The binder covered one face of this target, a β-sheet surface with nearby loops. That face is mixed: patches of aromatic and aliphatic side chains lie among polar residues and charges of both signs. The target is a beta-lactamase-inhibitor-like, PepSY-like domain-containing protein from Chitinophagaceae, and the binder is a 70-residue minibinder. Every structure and every binding outcome below was computed by a structure prediction model that scored the interface; none was measured.

Target sequence: MKKFFLILFASLTTLLSNATETPNAVLKSFQSTFSGAREVRWNENGQYFKANFVLDGQHINAYYNIGGEMVALTRNMTLSQLPVMLQAELKNKAGKDNWITDIMEYTTDEGTTFYATMENADLKITLRSESNSEWMIHQKIEKI

Starting binder sequence: MSEFDSAELELLQSYFPAPYEEFLERFGEDYSPEQFEEFLADLFAQGLITLDDYVIFIFFREYARRERRQ

The two are predicted to dock like this:
């Protein structure tokens, strides 16, 4: 009963949130920081608010709490946008056996880190860096 | 539902409702952090969520814990 009721309520709330409920404090914070953003889409669950947008040709996600504080920022990257040492090392770690499938800049109030994914037939390997020069394995996941 | 606060579970439900239903069926609401991380890793390996989604789900779990402890 409670589980079924919560599911129904959450589904209805999610629909209403997507249509009407990004708080003014969040909208003002976004507009103040990212003037010139285009193709802005909002997604939320009532507690966290995600703006997906384009700024200067870059695809960015900004994440806000309900009080309008930006708590995380992500940016999709190409290999050439990485710091040169990270770019070189990522190529070396991938070698001929893995292909690089995703690169992301991730920023919080604790700083900026980079994530990258490389794959082969058997594994999906996520790498993380807190520096401009070194990747560490974050996770290896078997595909089957 | 003020006493039941799981931002990660609400986020999963909001963005990926079919995986959410599967997660509840497999683990219920009394799940461990390791079960949630393993489920996300499986979704990512299957290509059902992006790297951004994967990293952000992990972030919001930790962020929600800090807010509750605070």
């Amino acid at each position: 009963m409670k589980k079924f009721f919560l599911i129904l309520f959450a589904s209805l709330t999610t629909l209403l949130s997507n249509a009407t409920e990004t708080p003014n404090a969040v909208l003002k914070s976004f507009q103040s920081t990212f003037s010139g953003a285009r193709e802005v889409r909002w997604n939320e669950n009532g507690q966290y608010f995600k703006a997906n947008f384009v700024l200067d040709g870059q695809h960015i996600n900004a994440y806000y709490n309900i009080g309008g504080e930006m708590v995380a920022l992500t940016r999709n990257m190409t290999l050439s946008q990485l710091p040169v040492m990270l770019q070189a090392e990522l190529k070396n770690k991938a070698g001929k056996d893995n292909w690089i499938t995703d690169i992301m800049e991730y920023t919080t109030d604790e700083g900026t880190t980079f994530y990258a994914t490389m794959e082969n037939a058997d594994l999906k390997i996520t790498l993380r860096s807190e520096s401009n020069s070194e990747w560490m394995i974050h996770q290896k996941i078997e595909k089957i | 539902m003020s006493e039941f606060d799981s931002a990660e579970l609400e986020l999963l439900q909001s963005y990926f409702p079919a995986p959410y239903e599967e997660f509840l069926e497999r683990f219920g609401e009394d799940y461990s952090p390791e079960q949630f991380e393993e489920f996300l890793a499986d979704l990512f390996a299957q290509g059902l969520i992006t790297l951004d989604d994967y990293v952000i789900f992990i972030f919001f779990r930790e962020y929600a814990r800090r807010e509750r402890r605070q």

In the starting design, the binder's helix 4 did most of the work. Leu51, Val55, Ile56, Phe59 and Phe60 lay against the target's Tyr63, Val71, Met104, Tyr106 and Tyr115, and Asp52 made hydrogen bonds nearby. Helices 1 and 3 held the edges, near the target's Asn45 and Lys124.

### Round 1: positions 15, 21 and 54

The substitutions were arginine in place of Tyr15, isoleucine in place of Glu21 and leucine in place of Tyr54. Tyr15 rested on the target's Asn43, Tyr54 hydrogen-bonded to its Gln139, and Glu21 had no steady partner. For binding to the target, the trio was predicted to be harmful. The model did not settle on a reliable placement, so the new contacts cannot be read. Leucine cannot replace the hydrogen bond of Tyr54, which may have contributed, but the three changes were not separated.

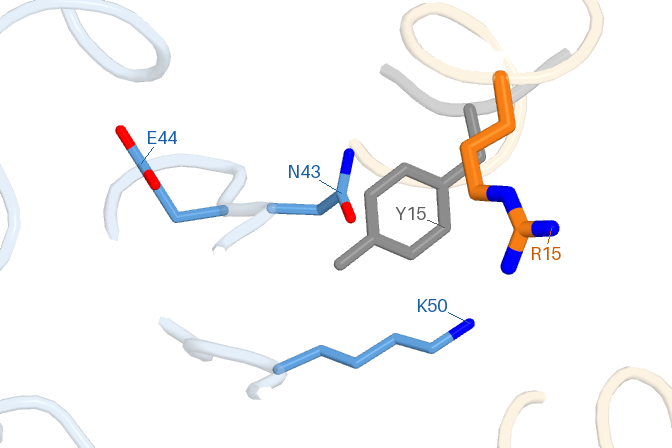
Arginine (orange) in place of the binder's Tyr15 (gray), near the target's Asn43, Glu44 and Lys50 (blue). Dashes in these pictures mark polar contacts in a single prediction; only those that persist from model to model count as bonds in the text.

### Round 2: position 52

Glutamine in place of Asp52 was tried alone. The aspartate hydrogen-bonded to the target's Asn61, Tyr63 and Thr74 and touched Met104. Introduced into the running best, the substitution was predicted to produce a gain in binding to the target, and it was carried forward. Gln52 kept the hydrogen bonds to Asn61 and Thr74 but lost the one to Tyr63. A neutral amide probably suits this polar patch better than a negative charge.

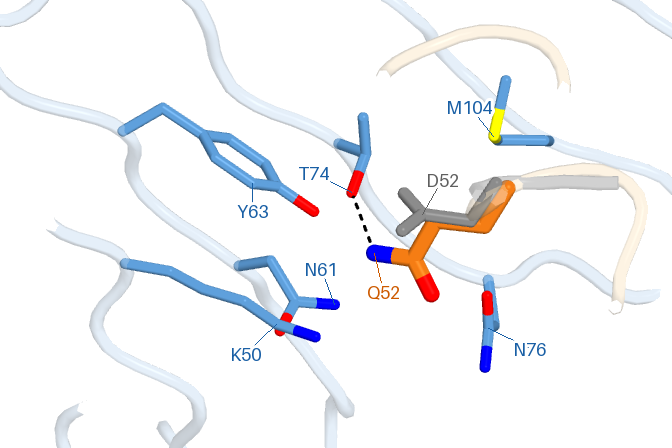
Glutamine in place of the binder's Asp52, with the target's Lys50, Asn61, Tyr63, Thr74, Asn76 and Met104.

### Round 3: positions 41 and 59

Glutamate replaced Ala41, which grazed the target's Gln139 and Ile141, and leucine replaced Phe59, which lay across Val71, Ala72, Tyr106 and Thr108. Benchmarked against the running best, the double variant was predicted to rank lower for binding, so neither change was kept. No trustworthy placement emerged. Leucine offers less surface than phenylalanine to a largely nonpolar patch, a plausible cost, though Glu41 may share the blame.

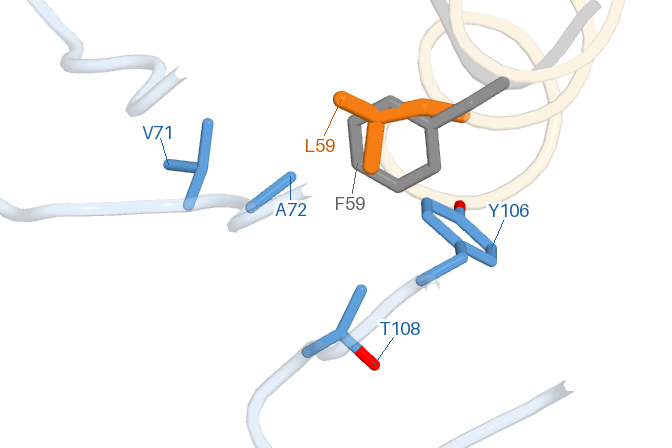
Leucine in place of the binder's Phe59, with the target's Val71, Ala72, Tyr106 and Thr108.

### Round 4: positions 52 and 60

Asparagine replaced Gln52, and leucine replaced Phe60, which sat against the target's Tyr48, Tyr63 and Val71. For binding to the target, the pair was predicted to be beneficial and became the running best. Asn52 hydrogen-bonded to Tyr63 and Thr74, while Leu60 kept only Tyr48. Elsewhere, the binder's Ser14 gained a backbone hydrogen bond to Asn45, and Leu51 reached Met104. The shorter amide may fit its polar pocket better, but the two changes arrived together.

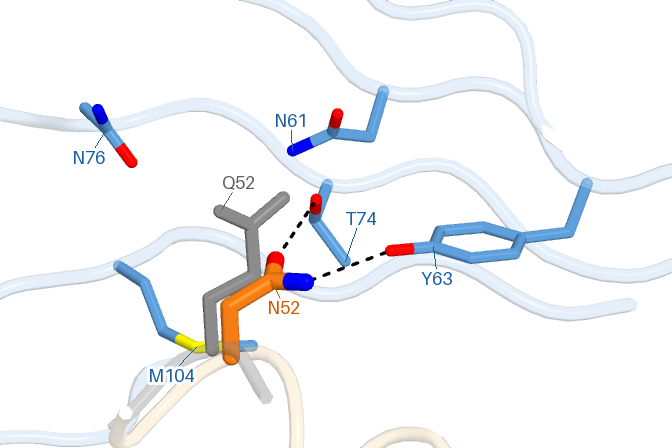
Asparagine in place of the binder's Gln52, with the target's Asn61, Tyr63, Thr74, Asn76 and Met104.

### Round 5: positions 52 and 63

Glutamine replaced Asn52, and arginine replaced Tyr63 of the binder, which touched the target's Tyr48 and Val71 and hydrogen-bonded to Asn65. Introduced into the running best, the pair was predicted to produce a loss in binding to the target, and it was dropped. Gln52 turned to Asn76 and Met104, giving up Tyr63 and Thr74. Arg63 formed a salt bridge with Asp109, and Ser14 lost its backbone bond to Asn45. The lost hydrogen bonds at position 52 may matter, but neither change was isolated.

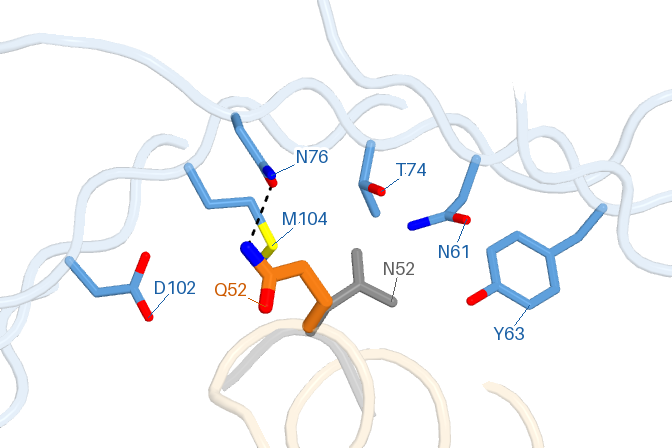
Glutamine in place of the binder's Asn52, with the target's Asn61, Tyr63, Thr74, Asn76, Asp102 and Met104.

### Round 6: positions 45 and 52

Leucine replaced Ala45, which touched the target's Ile141, and tryptophan replaced Asn52, which was bonded to Tyr63 and Thr74. Benchmarked against the running best, the double variant was predicted to rank far lower for binding, and it was rejected. The model gave no dependable placement. Tryptophan is bulky and cannot replace both of asparagine's hydrogen bonds, a likely problem, though Leu45 changed too.

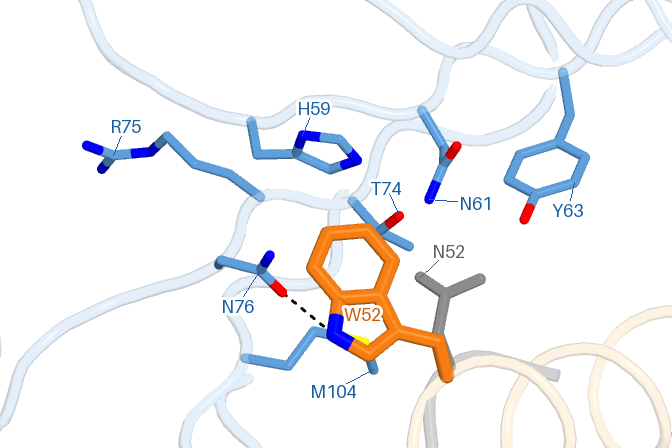
Tryptophan in place of the binder's Asn52, with the target's His59, Asn61, Tyr63, Thr74, Arg75, Asn76 and Met104.

### Round 7: positions 14, 52 and 56

Glycine replaced Ser14, glutamine replaced Asn52, and methionine replaced Ile56. Ser14 hydrogen-bonded to the target's Asn45 through its own backbone and to the backbone of Gly46 through its side chain. Ile56 lay against Tyr63, Thr74 and Tyr106. For binding to the target, the trio was predicted to be harmful, so it was set aside. Gly14 lost both hydrogen bonds, and Gln52 again bonded to Asn76 instead of Tyr63 and Thr74. Met56 kept its contacts and added Ala72. The round cannot say which change was responsible.

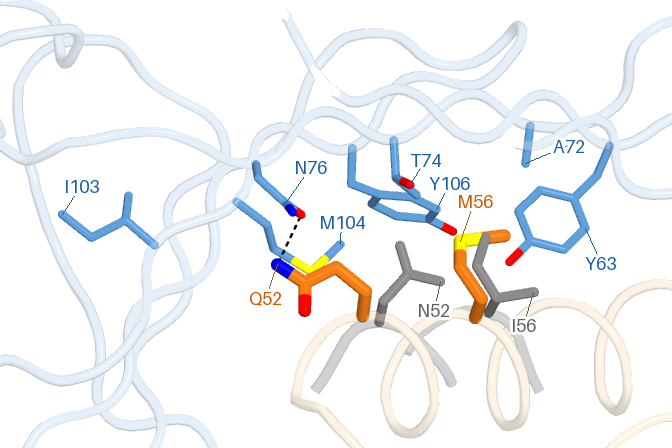
Glutamine in place of Asn52 and methionine in place of Ile56 on the binder, with the target's Tyr63, Ala72, Thr74, Asn76, Ile103, Met104 and Tyr106.

### Round 8: position 51

Lysine in place of Leu51 was tested alone. The leucine touched the target's Asp102, Met104 and Tyr115. Introduced into the running best, the substitution was predicted to produce a large loss in binding to the target, and it was not kept. No reliable placement was found. The likely reason is that a charged side chain is a poor substitute for a greasy one against Met104 and Tyr115, even with Asp102 close by.

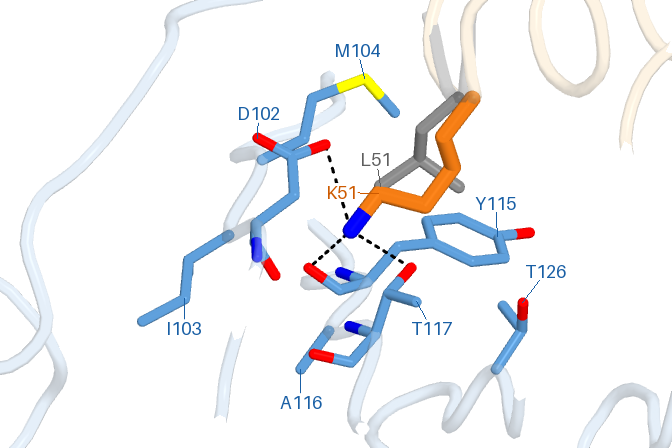
Lysine in place of the binder's Leu51, with the target's Asp102, Ile103, Met104, Tyr115, Ala116, Thr117 and Thr126.

### Round 9: positions 14 and 66

Glutamine replaced Ser14, with its hydrogen bonds to the target's Asn45 and Gly46, and lysine replaced Arg66, which only brushed Glu110. Benchmarked against the running best, the double variant was predicted to rank lower for binding, and it was discarded. Gln14 kept just a faint contact with Asn45, while Lys66 behaved much like the arginine. Glutamine's extra length may be awkward at position 14, but the pair was not separated.

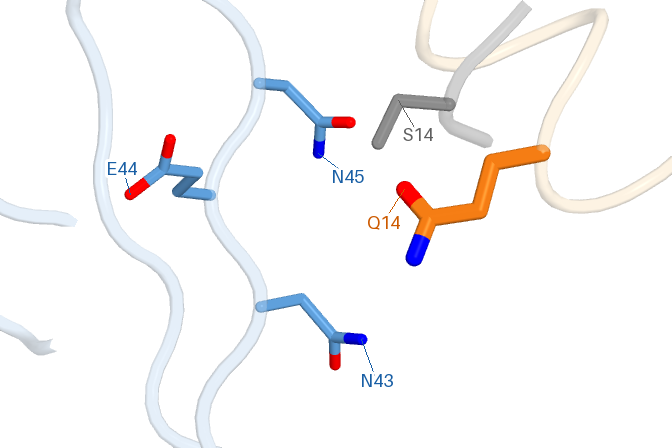
Glutamine in place of the binder's Ser14, with the target's Asn43, Glu44 and Asn45.

### Round 10: positions 14 and 15

Glycine replaced Ser14, and phenylalanine replaced Tyr15, which rested on the target's Asn45. For binding to the target, the pair was predicted to be beneficial and was carried forward. Phe15 kept the Asn45 contact, while Gly14 gave up the serine's hydrogen bonds and only skimmed Glu44 and Asn45. Tyr15's hydroxyl had no hydrogen bond to the target, so shedding that polar group may have helped. The share owed to glycine is unknown.

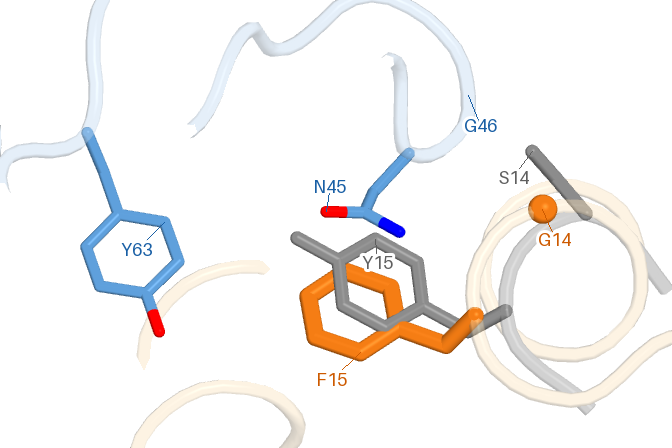
Phenylalanine in place of Tyr15 and glycine in place of Ser14 on the binder, with the target's Asn45, Gly46 and Tyr63.

### Round 11: positions 45, 56 and 63

Arginine replaced Ala45, methionine replaced Ile56, and arginine replaced the binder's Tyr63. The old residues touched the target's Ile141; Tyr63, Thr74 and Tyr106; and Tyr48 and Val71, respectively. Introduced into the running best, the trio was predicted to produce a gain in binding to the target, and it became the new running best. Arg45 kept Ile141, added Lys143 and hydrogen-bonded to the backbone of Glu142. Met56 and Arg63 held their predecessors' contacts. Arg45's longer reach is a plausible source of the gain, but it was not tested alone.

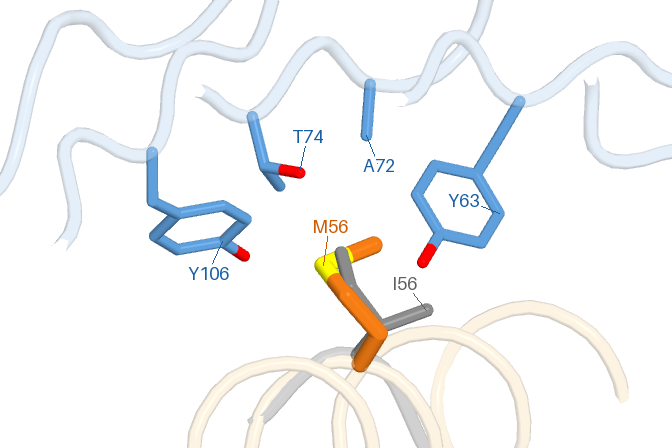
Methionine in place of the binder's Ile56, with the target's Tyr63, Ala72, Thr74 and Tyr106.

### Round 12: positions 40 and 69

Valine replaced Leu40, and alanine replaced Arg69; neither original residue had a steady target contact. Benchmarked against the running best, the double variant was predicted to rank far lower for binding, and it was rejected. The new residues touched nothing either, yet the whole pose shifted: Phe44 lost Ile141, and Leu51 lost Tyr115 and Ala116. Contacts at the two changed positions do not explain the result.

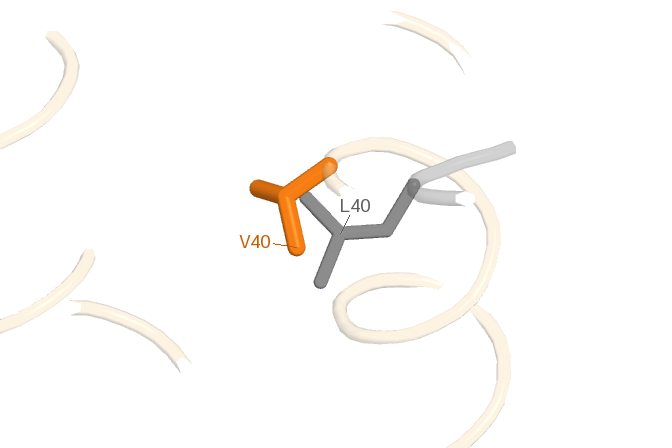
Valine in place of the binder's Leu40, with no target residue close enough to be drawn.

### Round 13: positions 52 and 68

Glutamine replaced Asn52, by now hydrogen-bonded to the target's Asn61, Tyr63 and Thr74, and isoleucine replaced Arg68, which grazed Gln47. For binding to the target, the pair was predicted to be harmful, so the running best stood. Gln52 kept Asn61 and Thr74, exchanged Tyr63 for Asn76, and touched Arg75. Its contacts were no fewer, so their number does not explain the loss. Ile68 touched nothing steadily.

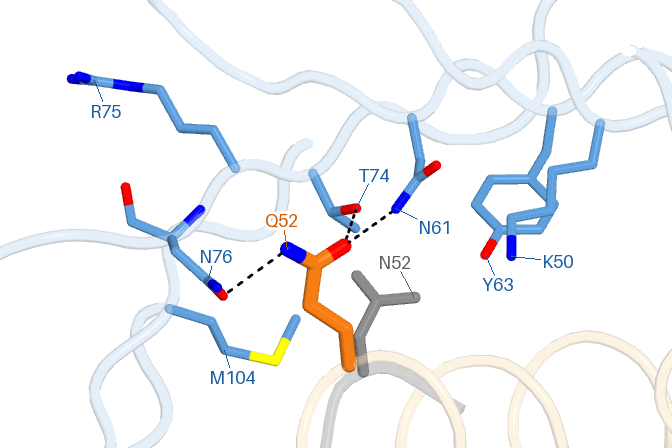
Glutamine in place of the binder's Asn52, with the target's Lys50, Asn61, Tyr63, Thr74, Arg75, Asn76 and Met104.

### Round 14: positions 15, 47 and 52

Lysine replaced Phe15, which touched the target's Asn43, Glu44, Asn45 and Tyr48. Glutamate replaced Gly47, which was loosely near Lys124, and glutamine replaced Asn52. Introduced into the running best, the trio was predicted to produce a large loss in binding to the target, and it was dropped. Lys15 sat near Lys50 and Glu47 near Glu119, so like charges probably repelled at both sites. The pose shifted, Gln52 bonded only to Asn76, and the binder's Asp53 lost its salt bridge with Lys50.

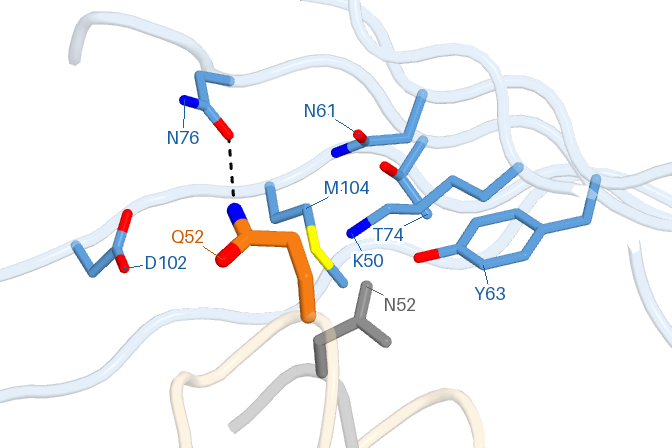
Glutamine in place of the binder's Asn52, with the target's Lys50, Asn61, Tyr63, Thr74, Asn76, Asp102 and Met104.

### Round 15: position 53

Tryptophan in place of Asp53 was tried alone. The aspartate formed a salt bridge with the target's Lys50. Benchmarked against the running best, the tryptophan variant was predicted to rank far lower for binding, and it was not kept. Trp53 still lay against Lys50 but could not pair with its charge, which is the likely cost. Asn52 also lost its hydrogen bond to Tyr63.

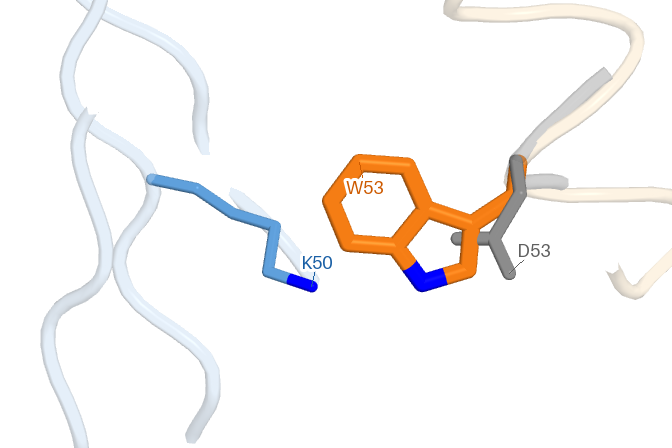
Tryptophan in place of the binder's Asp53, with the target's Lys50.

### Round 16: position 60

Tryptophan in place of Leu60 was also tested alone. The leucine touched the target's Tyr48 and Tyr63. For binding to the target, the substitution was predicted to be strongly harmful, and it was rejected. Trp60 kept both tyrosines and added Val71, but Phe59 lost Val71, Phe15 lost Tyr48 and Asn52 lost Met104. Tryptophan's bulk probably disturbed its neighbors.

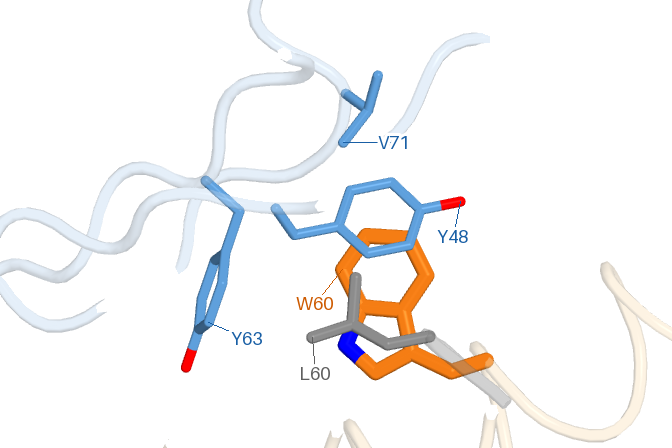
Tryptophan in place of the binder's Leu60, with the target's Tyr48, Tyr63 and Val71.

### The design that stood at the end

The best design was the one from round 11. It differed from the start by Gly14, Phe15, Arg45, Asn52, Met56, Leu60 and Arg63, and was predicted to bind far better, with a confidently modelled interface.

Final binder sequence: MSEFDSAELELLQGFFPAPYEEFLERFGEDYSPEQFEEFLADLFRQGLITLNDYVMFIFLRERARRERRQ

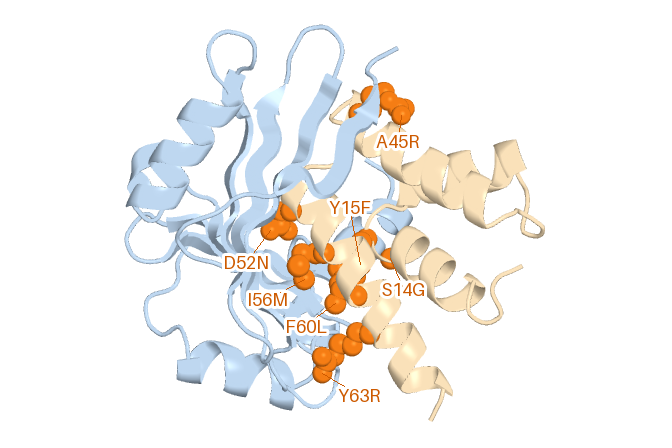
The whole final complex, with the target in pale blue, the binder in pale orange and the side chains that differ from the start as orange spheres.

### What this target wants from a binder

The predictions favored a helix with a greasy face and a few well-placed polar groups. Position 51 needed a nonpolar side chain against Met104 and Tyr115; lysine there was costly on its own. Position 59 appeared to want phenylalanine over Val71, Ala72 and Tyr106, though leucine was tried only alongside another change. At position 60, leucine was favored over tryptophan, so more contact was not automatically better.

Position 52 called for a neutral amide near Asn61, Tyr63 and Thr74. Glutamine beat aspartate outright. Asparagine looked better still, since every return to glutamine fared worse, but always in company. Position 53 needed a negative charge facing Lys50.

At the edges, phenylalanine at position 15 and arginine at position 45 belonged to favored combinations, as did methionine at 56 and arginine at 63, without individual proof. The things to avoid were bulky aromatics at 53 and 60, and probably at 52; positive charge near Lys50; and negative charge near Glu119. Residues without target contacts also deserve care: changing Leu40 and Arg69 together was predicted to be costly.